Engineer: The binder covers a helical surface of the target, a carrier domain-containing protein from Hyphomicrobiales, along with the loops beside it.

The target sequence is: MVQAHPTSLATPPDTRADTLSEALTRILGGILAAKGGLPDDVDLSTATFTSLDFNSVDYLEFVLNAEADLNLDIPDEAVLDPSLCSVATWAAWLAAHADELATPAIGSAGA

The starting 91-residue minibinder is: SSSSEEAKELKRFIFRLLKKYMEEEIKERGLSDEMRKQVEKKAKRKGNLLVVLLKNDDDFDLDELESFIELMVKIIVEQVERAEAKKKKKQ

Computed backbone of the complex, before any changes:
Amino acid sequence: MVQAHPTSLATPPDTRADTLSEALTRILGGILAAKGGLPDDVDLSTATFTSLDFNSVDYLEFVLNAEADLNLDIPDEAVLDPSLCSVATWAAWLAAHADELATPAIGSAGA
Amino acid sequence: SSSSEEAKELKRFIFRLLKKYMEEEIKERGLSDEMRKQVEKKAKRKGNLLVVLLKNDDDFDLDELESFIELMVKIIVEQVERAEAKKKKKQ
């Protein structure tokens, strides 16, 4: 068990964002491994996709696997948002929006 | 001019492959007309998004893109099937 002290007892870590970051890091790592291996000395949770030589197909594979693994339908505007440029920024965004994305709409199939 | 023609060729390639893999999955799984429409709608949206992202990116190869499109279609179909299965449990 990694020893971590709480920064504050009044503000626990964001467990949803941490869980999402771990899942998204695994997805990113799988894509990089398939392309030729994981980079050394890089924190995959914070590295920007641009710094990882990600082309647009790689990026869409990342998004697609996130949708499948998390059972979400990510809107195009998020996929196209340049501020969502790393696992960390995606995890924060998904943590903030997951309830909206997972809530079933009455009489509607996901589009 | 040659960049515009390349973008048009890319779009045709993407949507030809989407149609191919979507028709194979729909036929193989025996999807209902409603589920087929849901798959087609989502695949079209994702295909348009792929065109938008790739028209300015030359750093991919077509075999990589085809493999991705096949995977994308399979995931879309699974998502639609999962949503349909949840509806049946609610009934």
């Amino acid at each position: 068990m990694v020893q971590a002290h709480p920064t504050s007892l009044a503000t626990p870590p964001d467990t949803r964002a941490d869980t999402l970051s771990e899942a998204l890091t695994r997805i990113l790592g799988g894509i990089l491994a398939a392309k030729g291996g994981l980079p050394d000395d890089v924190d995959l949770s914070t590295a920007t996709f641009t710094s990882l030589d990600f082309n647009s197909v790689d990026y869409l594979e990342f998004v697609l696997n996130a949708e499948a693994d998390l059972n979400l339908d990510i809107p195009d505007e998020a996929v196209l948002d340049p501020s969502l440029c790393s696992v960390a920024t995606w995890a924060a965004w998904l943590a903030a929006h997951a309830d909206e994305l997972a809530t079933p709409a009455i009489g509607s199939a996901g589009a | 001019s040659s960049s515009s023609e390349e973008a048009k060729e890319l779009k045709r390639f993407i949507f030809r492959l989407l149609k191919k893999y979507m028709e194979e999955e729909i036929k193989e799984r025996g999807l209902s007309d409603e589920m087929r429409k849901q798959v087609e709608k989502k695949a079209k949206r994702k295909g348009n998004l792929l065109v938008v992202l790739l028209k300015n990116d030359d750093d991919f190869d077509l075999d990589e893109l085809e493999s991705f499109i096949e995977l994308m279609v399979k995931i879309i179909v699974e998502q639609v099937e999962r949503a349909e299965a949840k509806k049946k449990k609610k009934q």

What is that surface like?

Analyst: The target's Val57, Leu60, Leu64, Val79 and Leu80 form a nonpolar patch, bordered by Ser56 and the acidic Glu61, Glu67, Asp73 and Asp76. The binder meets it with its second and third helices and their connecting loop. All structures and binding outcomes here are computed predictions, with nothing measured in an assay.

Engineer: If mutating binder leucine 71 to valine were the only change, would predicted binding remain the same?

Analyst: Yes, about the same. Leu71, in the third helix, rests against the target's Leu64. The shorter valine makes no lasting contact, so that touch seems dispensable. The starting design remains the current lead.

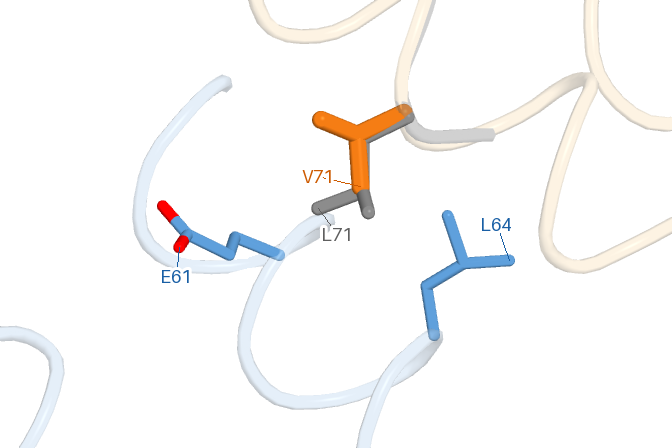
Binder leucine 71 to valine near target Glu61 and Leu64, with the old side chain gray, the new one orange and target residues blue. Only one of the repeated predictions is pictured each time, with dashes for its possible hydrogen bonds; only those that persist from model to model count as bonds in the text.

Engineer: Is the leucine 71 to glycine design predicted to bind worse?

Analyst: No, they're comparable. Glycine removes the side chain and its contact with target Leu64 altogether, which again suggests that this position contributes little. Leucine stays.

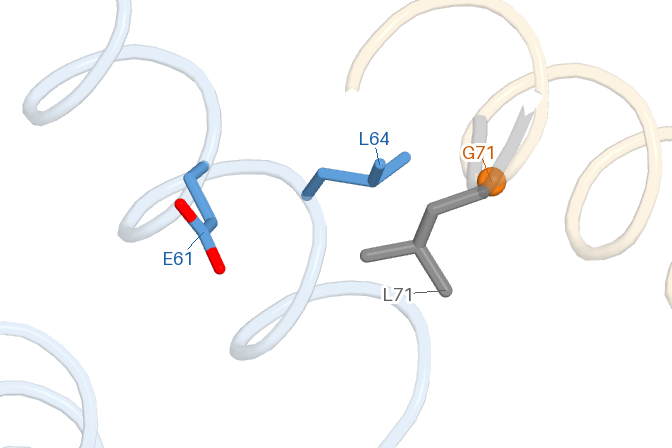
Leucine 71 to glycine, with target Glu61 and Leu64.

Engineer: Claim: mutating binder glutamine 79 to arginine leaves predicted binding about equal. True or false?

Analyst: False; it is predicted to bind better. From the third helix, glutamine only grazes the target's Glu67, Ala68 and Leu72. Arginine lies against the first two, hydrogen-bonds to the Leu72 backbone and forms a salt bridge with target Asp73. Binder Arg45 trades its own Asp73 bridge for a hydrogen bond to the target's Ile74 backbone. A long, positive side chain plausibly suits this acidic rim. This becomes the current lead.

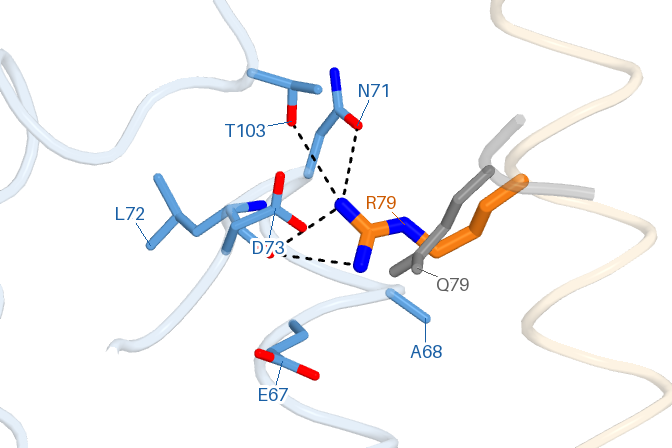
Glutamine 79 to arginine, with target Glu67, Ala68, Leu72 and Asp73.

Engineer: Assuming a design with binder lysine 46 to asparagine were built, would it beat the current lead?

Analyst: Probably not; they're predicted to be even. This second-helix lysine forms a salt bridge with target Glu67, whereas asparagine just brushes target Leu60 and Leu64. Binder Arg45 takes over Glu67, which may offset the loss.

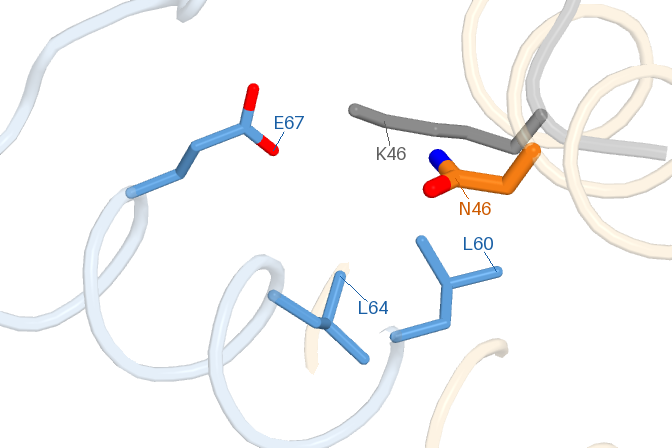
Lysine 46 to asparagine, with target Leu60, Leu64 and Glu67.

Engineer: If binder leucine 71 to phenylalanine were the only difference, would binding hold steady?

Analyst: Yes, it is expected to. In the current lead, Leu71 touches target Glu61, and the ring meets target Leu64 instead. Exchanging one contact for another brings no apparent benefit.

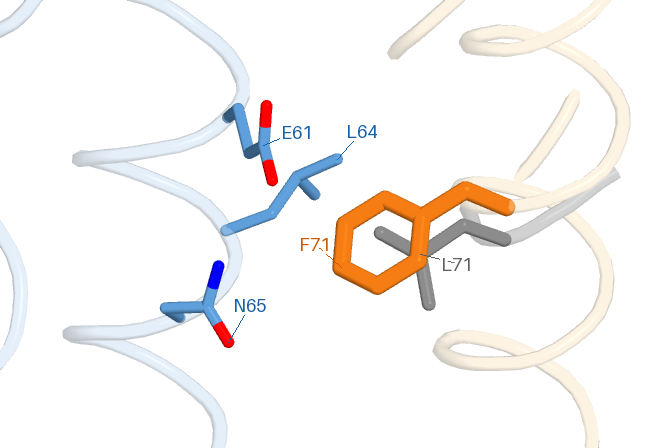
Leucine 71 to phenylalanine, with target Glu61, Leu64 and Asn65.

Engineer: Is the design with binder asparagine 56 to tryptophan worse?

Analyst: No, predicted binding is comparable. Neither residue, at the end of the second helix, keeps hold of the target. Elsewhere, binder Arg79 gains a salt bridge to target Glu67 while binder Leu54 and Phe60 leave target Val57, with no clear net effect.

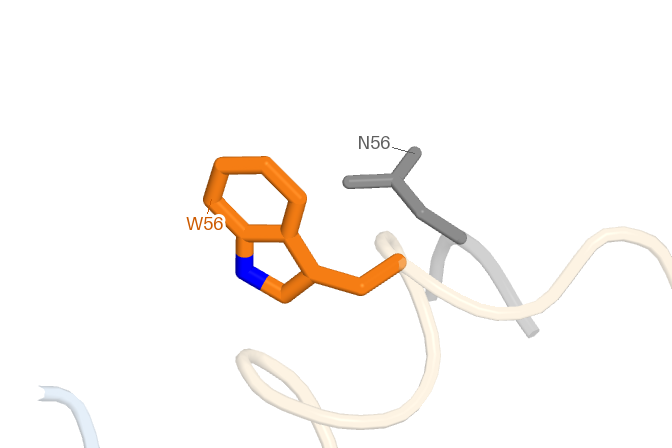
Asparagine 56 to tryptophan, with no target residue close enough to draw.

Engineer: Claim: binder leucine 53 to aspartate binds about as well as the current lead. True or false?

Analyst: False; predicted binding is far worse. Leu53, in the second helix, nestles against the target's Leu60 and Leu80. With aspartate, the prediction finds no reliable arrangement for the complex, so new contacts can't be described. Burying a charge among leucines is the likely problem.

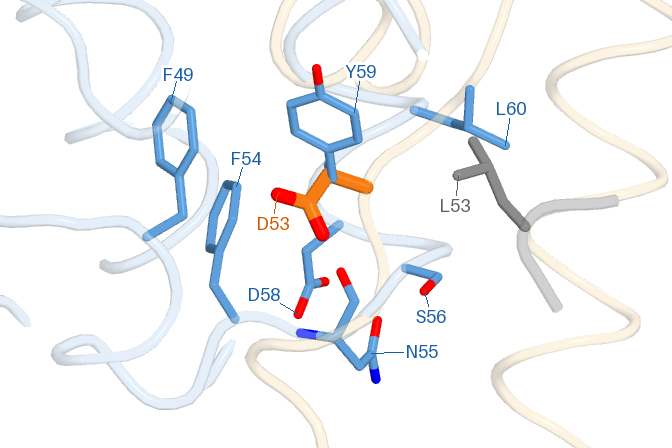
Leucine 53 to aspartate, laid onto the earlier design's pose, with target Ser56, Tyr59 and Leu60.

Engineer: Would leucine 53 to asparagine, if built, beat the current lead?

Analyst: Probably not; it is predicted to fall far short. Asparagine touches target Leu60 and makes a backbone hydrogen bond to target Ser56, but loses target Leu80. Binder Leu49 also slips off Leu60. Since a neutral amide fares badly too, the trouble seems to be polarity in a nonpolar site, beyond charge alone.

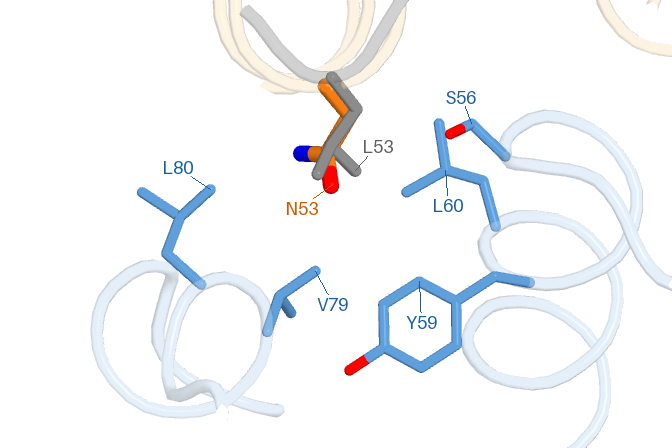
Leucine 53 to asparagine, with target Ser56, Leu60 and Leu80.

Engineer: With binder lysine 90 to tryptophan as the only difference, would binding remain the same?

Analyst: Yes, by the prediction. This position is at the far end of the third helix, where neither side chain makes lasting contact with the target.

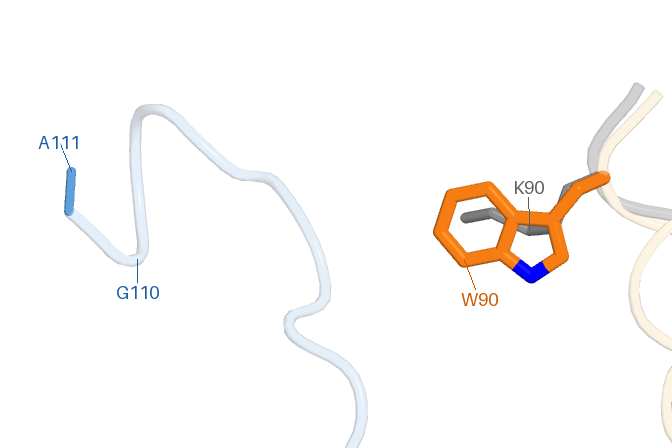
Lysine 90 to tryptophan, with target Gly110 and Ala111.

Engineer: Is binder arginine 79 to tyrosine worse than the current lead?

Analyst: No, they're comparable in predicted binding. Tyrosine keeps the contacts with target Glu67 and Ala68 and the hydrogen bond to the Leu72 backbone. It loses the Asp73 salt bridge, which binder Arg45 recovers, and adds a hydrogen bond to target Thr103. Reach and hydrogen bonding may therefore matter more here than charge itself. Arginine stays.

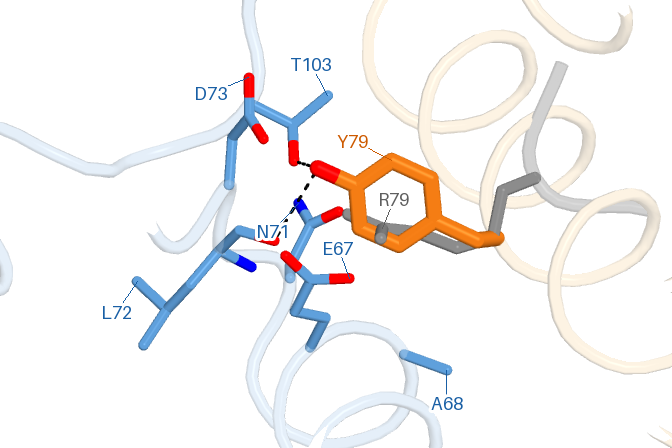
Arginine 79 to tyrosine, with target Glu67, Leu72, Asp73 and Thr103.

Engineer: Claim: binder phenylalanine 68 to isoleucine leaves binding about equal. True or false?

Analyst: False; it is predicted to bind worse. From the third helix, the ring spans the target's Val57, Leu60, Glu61 and Leu64. Isoleucine reaches only Val57 and Glu61, and binder Leu49 loses Leu60 too. The smaller, branched side chain apparently leaves the patch poorly covered.

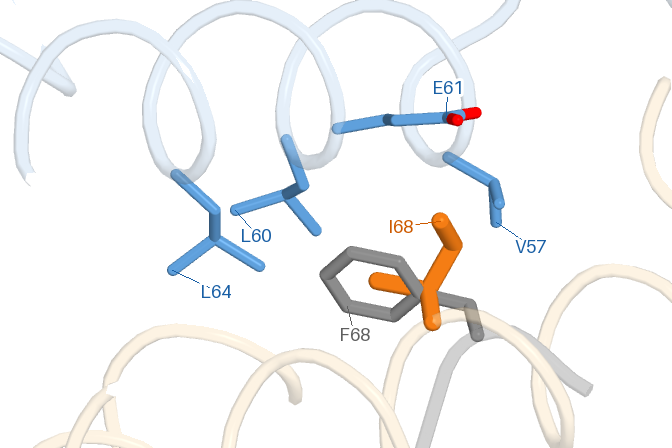
Phenylalanine 68 to isoleucine, with target Val57, Leu60, Glu61 and Leu64.

Engineer: Assuming binder leucine 54 to serine were built, would it beat the current lead?

Analyst: Probably not; the prediction has them even. Leucine leans on target Ser56 and Val57, while serine merely skims Ser56. Unlike its second-helix neighbour Leu53, this residue seems peripheral enough to tolerate a polar replacement.

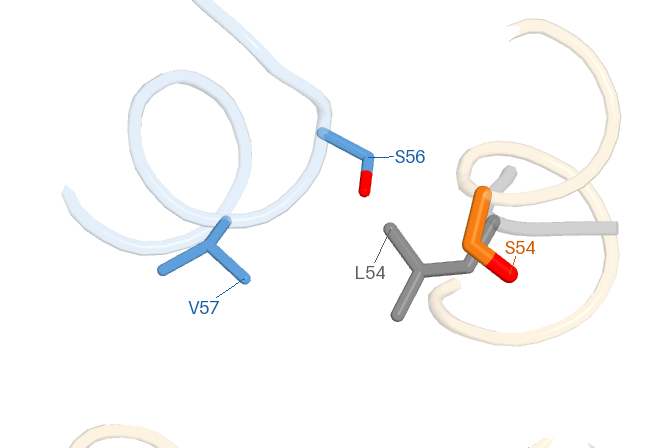
Leucine 54 to serine, with target Ser56 and Val57.

Engineer: If binder lysine 46 to alanine were the only difference, would binding remain the same?

Analyst: No, it is predicted to increase. Alanine gives up the salt bridge with target Glu67 and sits against target Leu64, while binder Arg45 and Arg79 both pair with Glu67. Binder Arg82 also gains a hydrogen bond to the target's Ala68 backbone. Asparagine freed Glu67 too, without a gain, so a small nonpolar group beside Leu64 probably matters. This becomes the current lead, carrying Ala46 and Arg79.

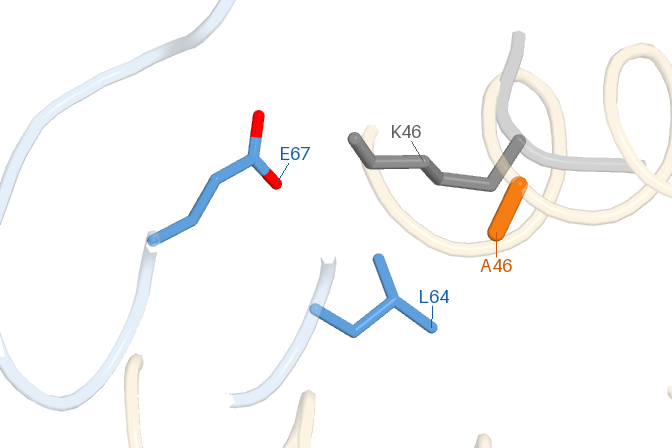
Lysine 46 to alanine, with target Leu64 and Glu67.

Engineer: On this background, is binder leucine 71 to phenylalanine worse?

Analyst: Yes, it is predicted to be worse. Both side chains touch target Glu61, but binder Ala46 loses target Leu64, and binder Asp59 comes near the like-charged target Asp53. The ring may disturb the fit that alanine allows, which would explain why it was harmless alongside Lys46.

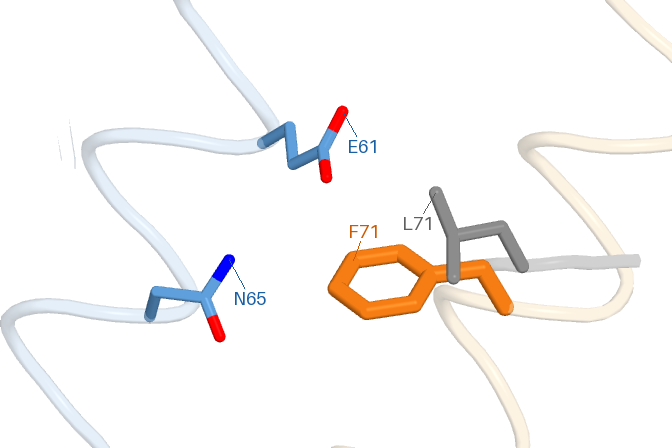
Leucine 71 to phenylalanine, with target Glu61 and Asn65.

Engineer: Claim: binder phenylalanine 68 to leucine binds about as well as the current lead. True or false?

Analyst: False; predicted binding is worse. The ring covers target Val57, Leu60 and Glu61, but leucine keeps only Val57, and binder Ala46 loses target Leu64. As with isoleucine, being nonpolar seems insufficient without the ring's breadth.

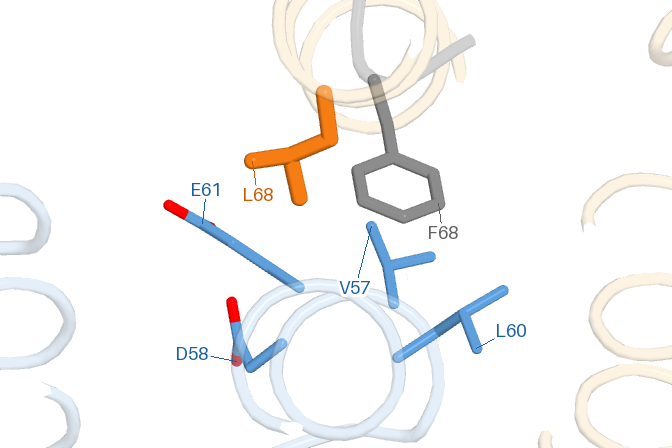
Phenylalanine 68 to leucine, with target Val57, Leu60 and Glu61.

Engineer: Would binder asparagine 56 to tryptophan, built into this lead, beat it?

Analyst: Probably not; they're again predicted to be even. Asparagine stays clear of the target, and tryptophan only glances off target Ser56, apparently too lightly to matter.

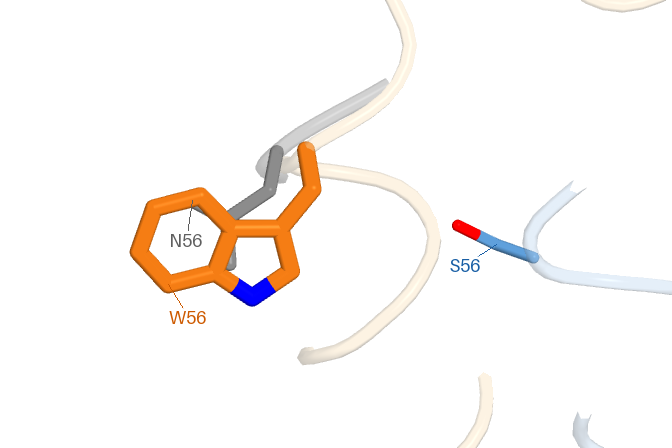
Asparagine 56 to tryptophan, with target Ser56.

Engineer: If binder aspartate 57 to glutamate were the only difference, would binding remain the same?

Analyst: Yes, it is expected to. From the connecting loop, both residues sit against target Ser56 and hydrogen-bond to its side chain and backbone. The loop seems to accommodate the extra carbon.

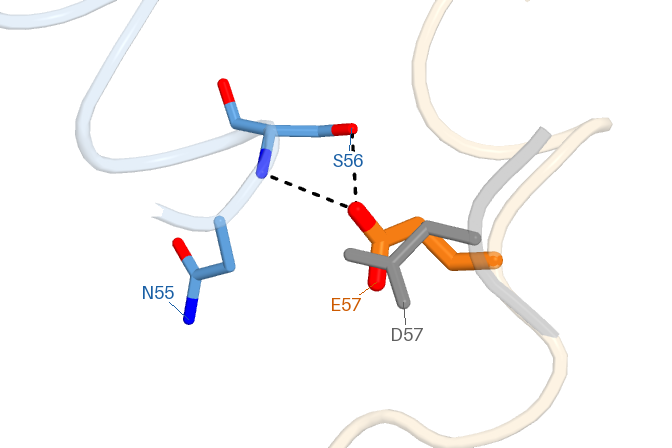
Aspartate 57 to glutamate, with target Asn55 and Ser56.

Engineer: Is binder glutamate 64 to alanine worse than the current lead?

Analyst: No, predicted binding is comparable. In this lead the third-helix glutamate has no persistent target contact, and neither does alanine. Binder Asp57 loses part of its hold on target Ser56, without evident cost.

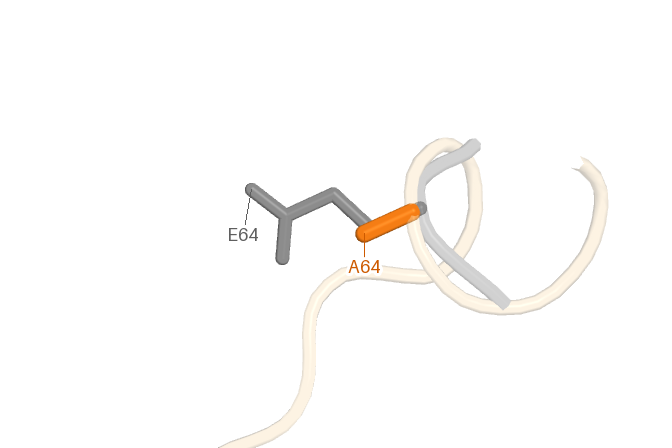
Glutamate 64 to alanine, with no target residue close enough to draw.

Engineer: Claim: binder isoleucine 75 to valine leaves binding about equal. True or false?

Analyst: False; it is predicted to bind worse. Isoleucine reaches from the third helix to target Leu64 and Asn65. Valine, one carbon smaller, keeps only Leu64, suggesting that the extra reach matters.

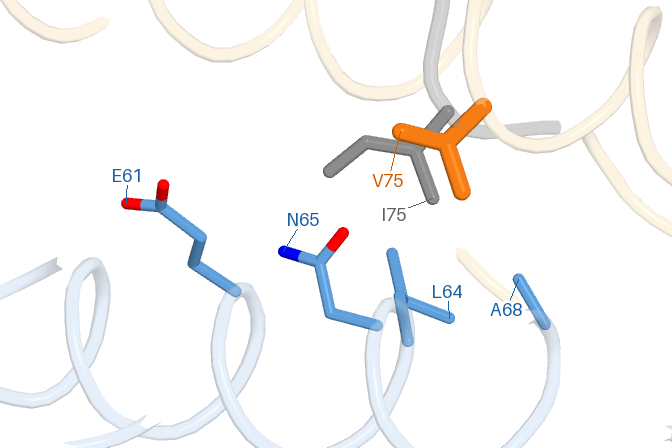
Isoleucine 75 to valine, with target Glu61, Leu64, Asn65 and Ala68.

Engineer: Which design is best overall?

Analyst: The one combining glutamine 79 to arginine with lysine 46 to alanine. It is predicted to bind far better than the start, with a confidently modelled interface.

Its sequence is: SSSSEEAKELKRFIFRLLKKYMEEEIKERGLSDEMRKQVEKKAKRAGNLLVVLLKNDDDFDLDELESFIELMVKIIVERVERAEAKKKKKQ

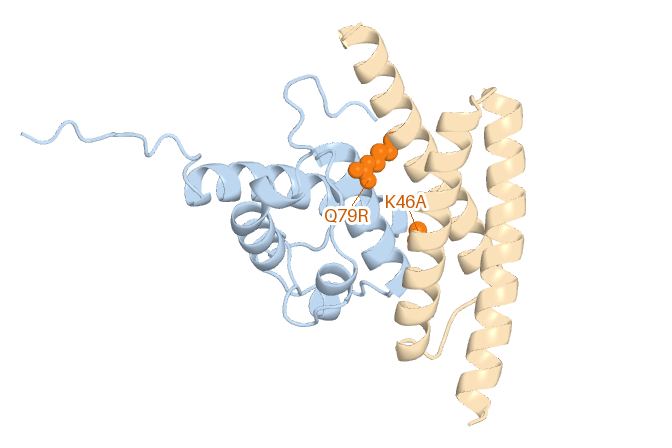
The whole final complex, with the target pale blue, the binder pale orange and side chains that differ from the start as orange spheres.

Engineer: So what does this target want from a binder?

Analyst: The predictions favor close nonpolar cover of the patch. That means binder Leu53 against target Leu60 and Leu80, the broad ring of binder Phe68 across target Val57, Leu60 and Glu61, and binder Ile75 and the small Ala46 against target Leu64. Binder Leu49, Leu50 and Met72 also cover the patch, though their importance is untested.

At the rim, they favor a long hydrogen-bonding side chain at binder position 79, arginine or tyrosine, reaching the target's Leu72 backbone. Binder Lys42 and Arg45 pair with the target's acidic residues, and either aspartate or glutamate at binder position 57 serves target Ser56. Binder positions 54, 56, 64 and 90 tolerate the mutations tried.

The predictions argue against polar or charged residues at binder position 53, smaller side chains at 68 or 75, and phenylalanine at 71 once Ala46 is present.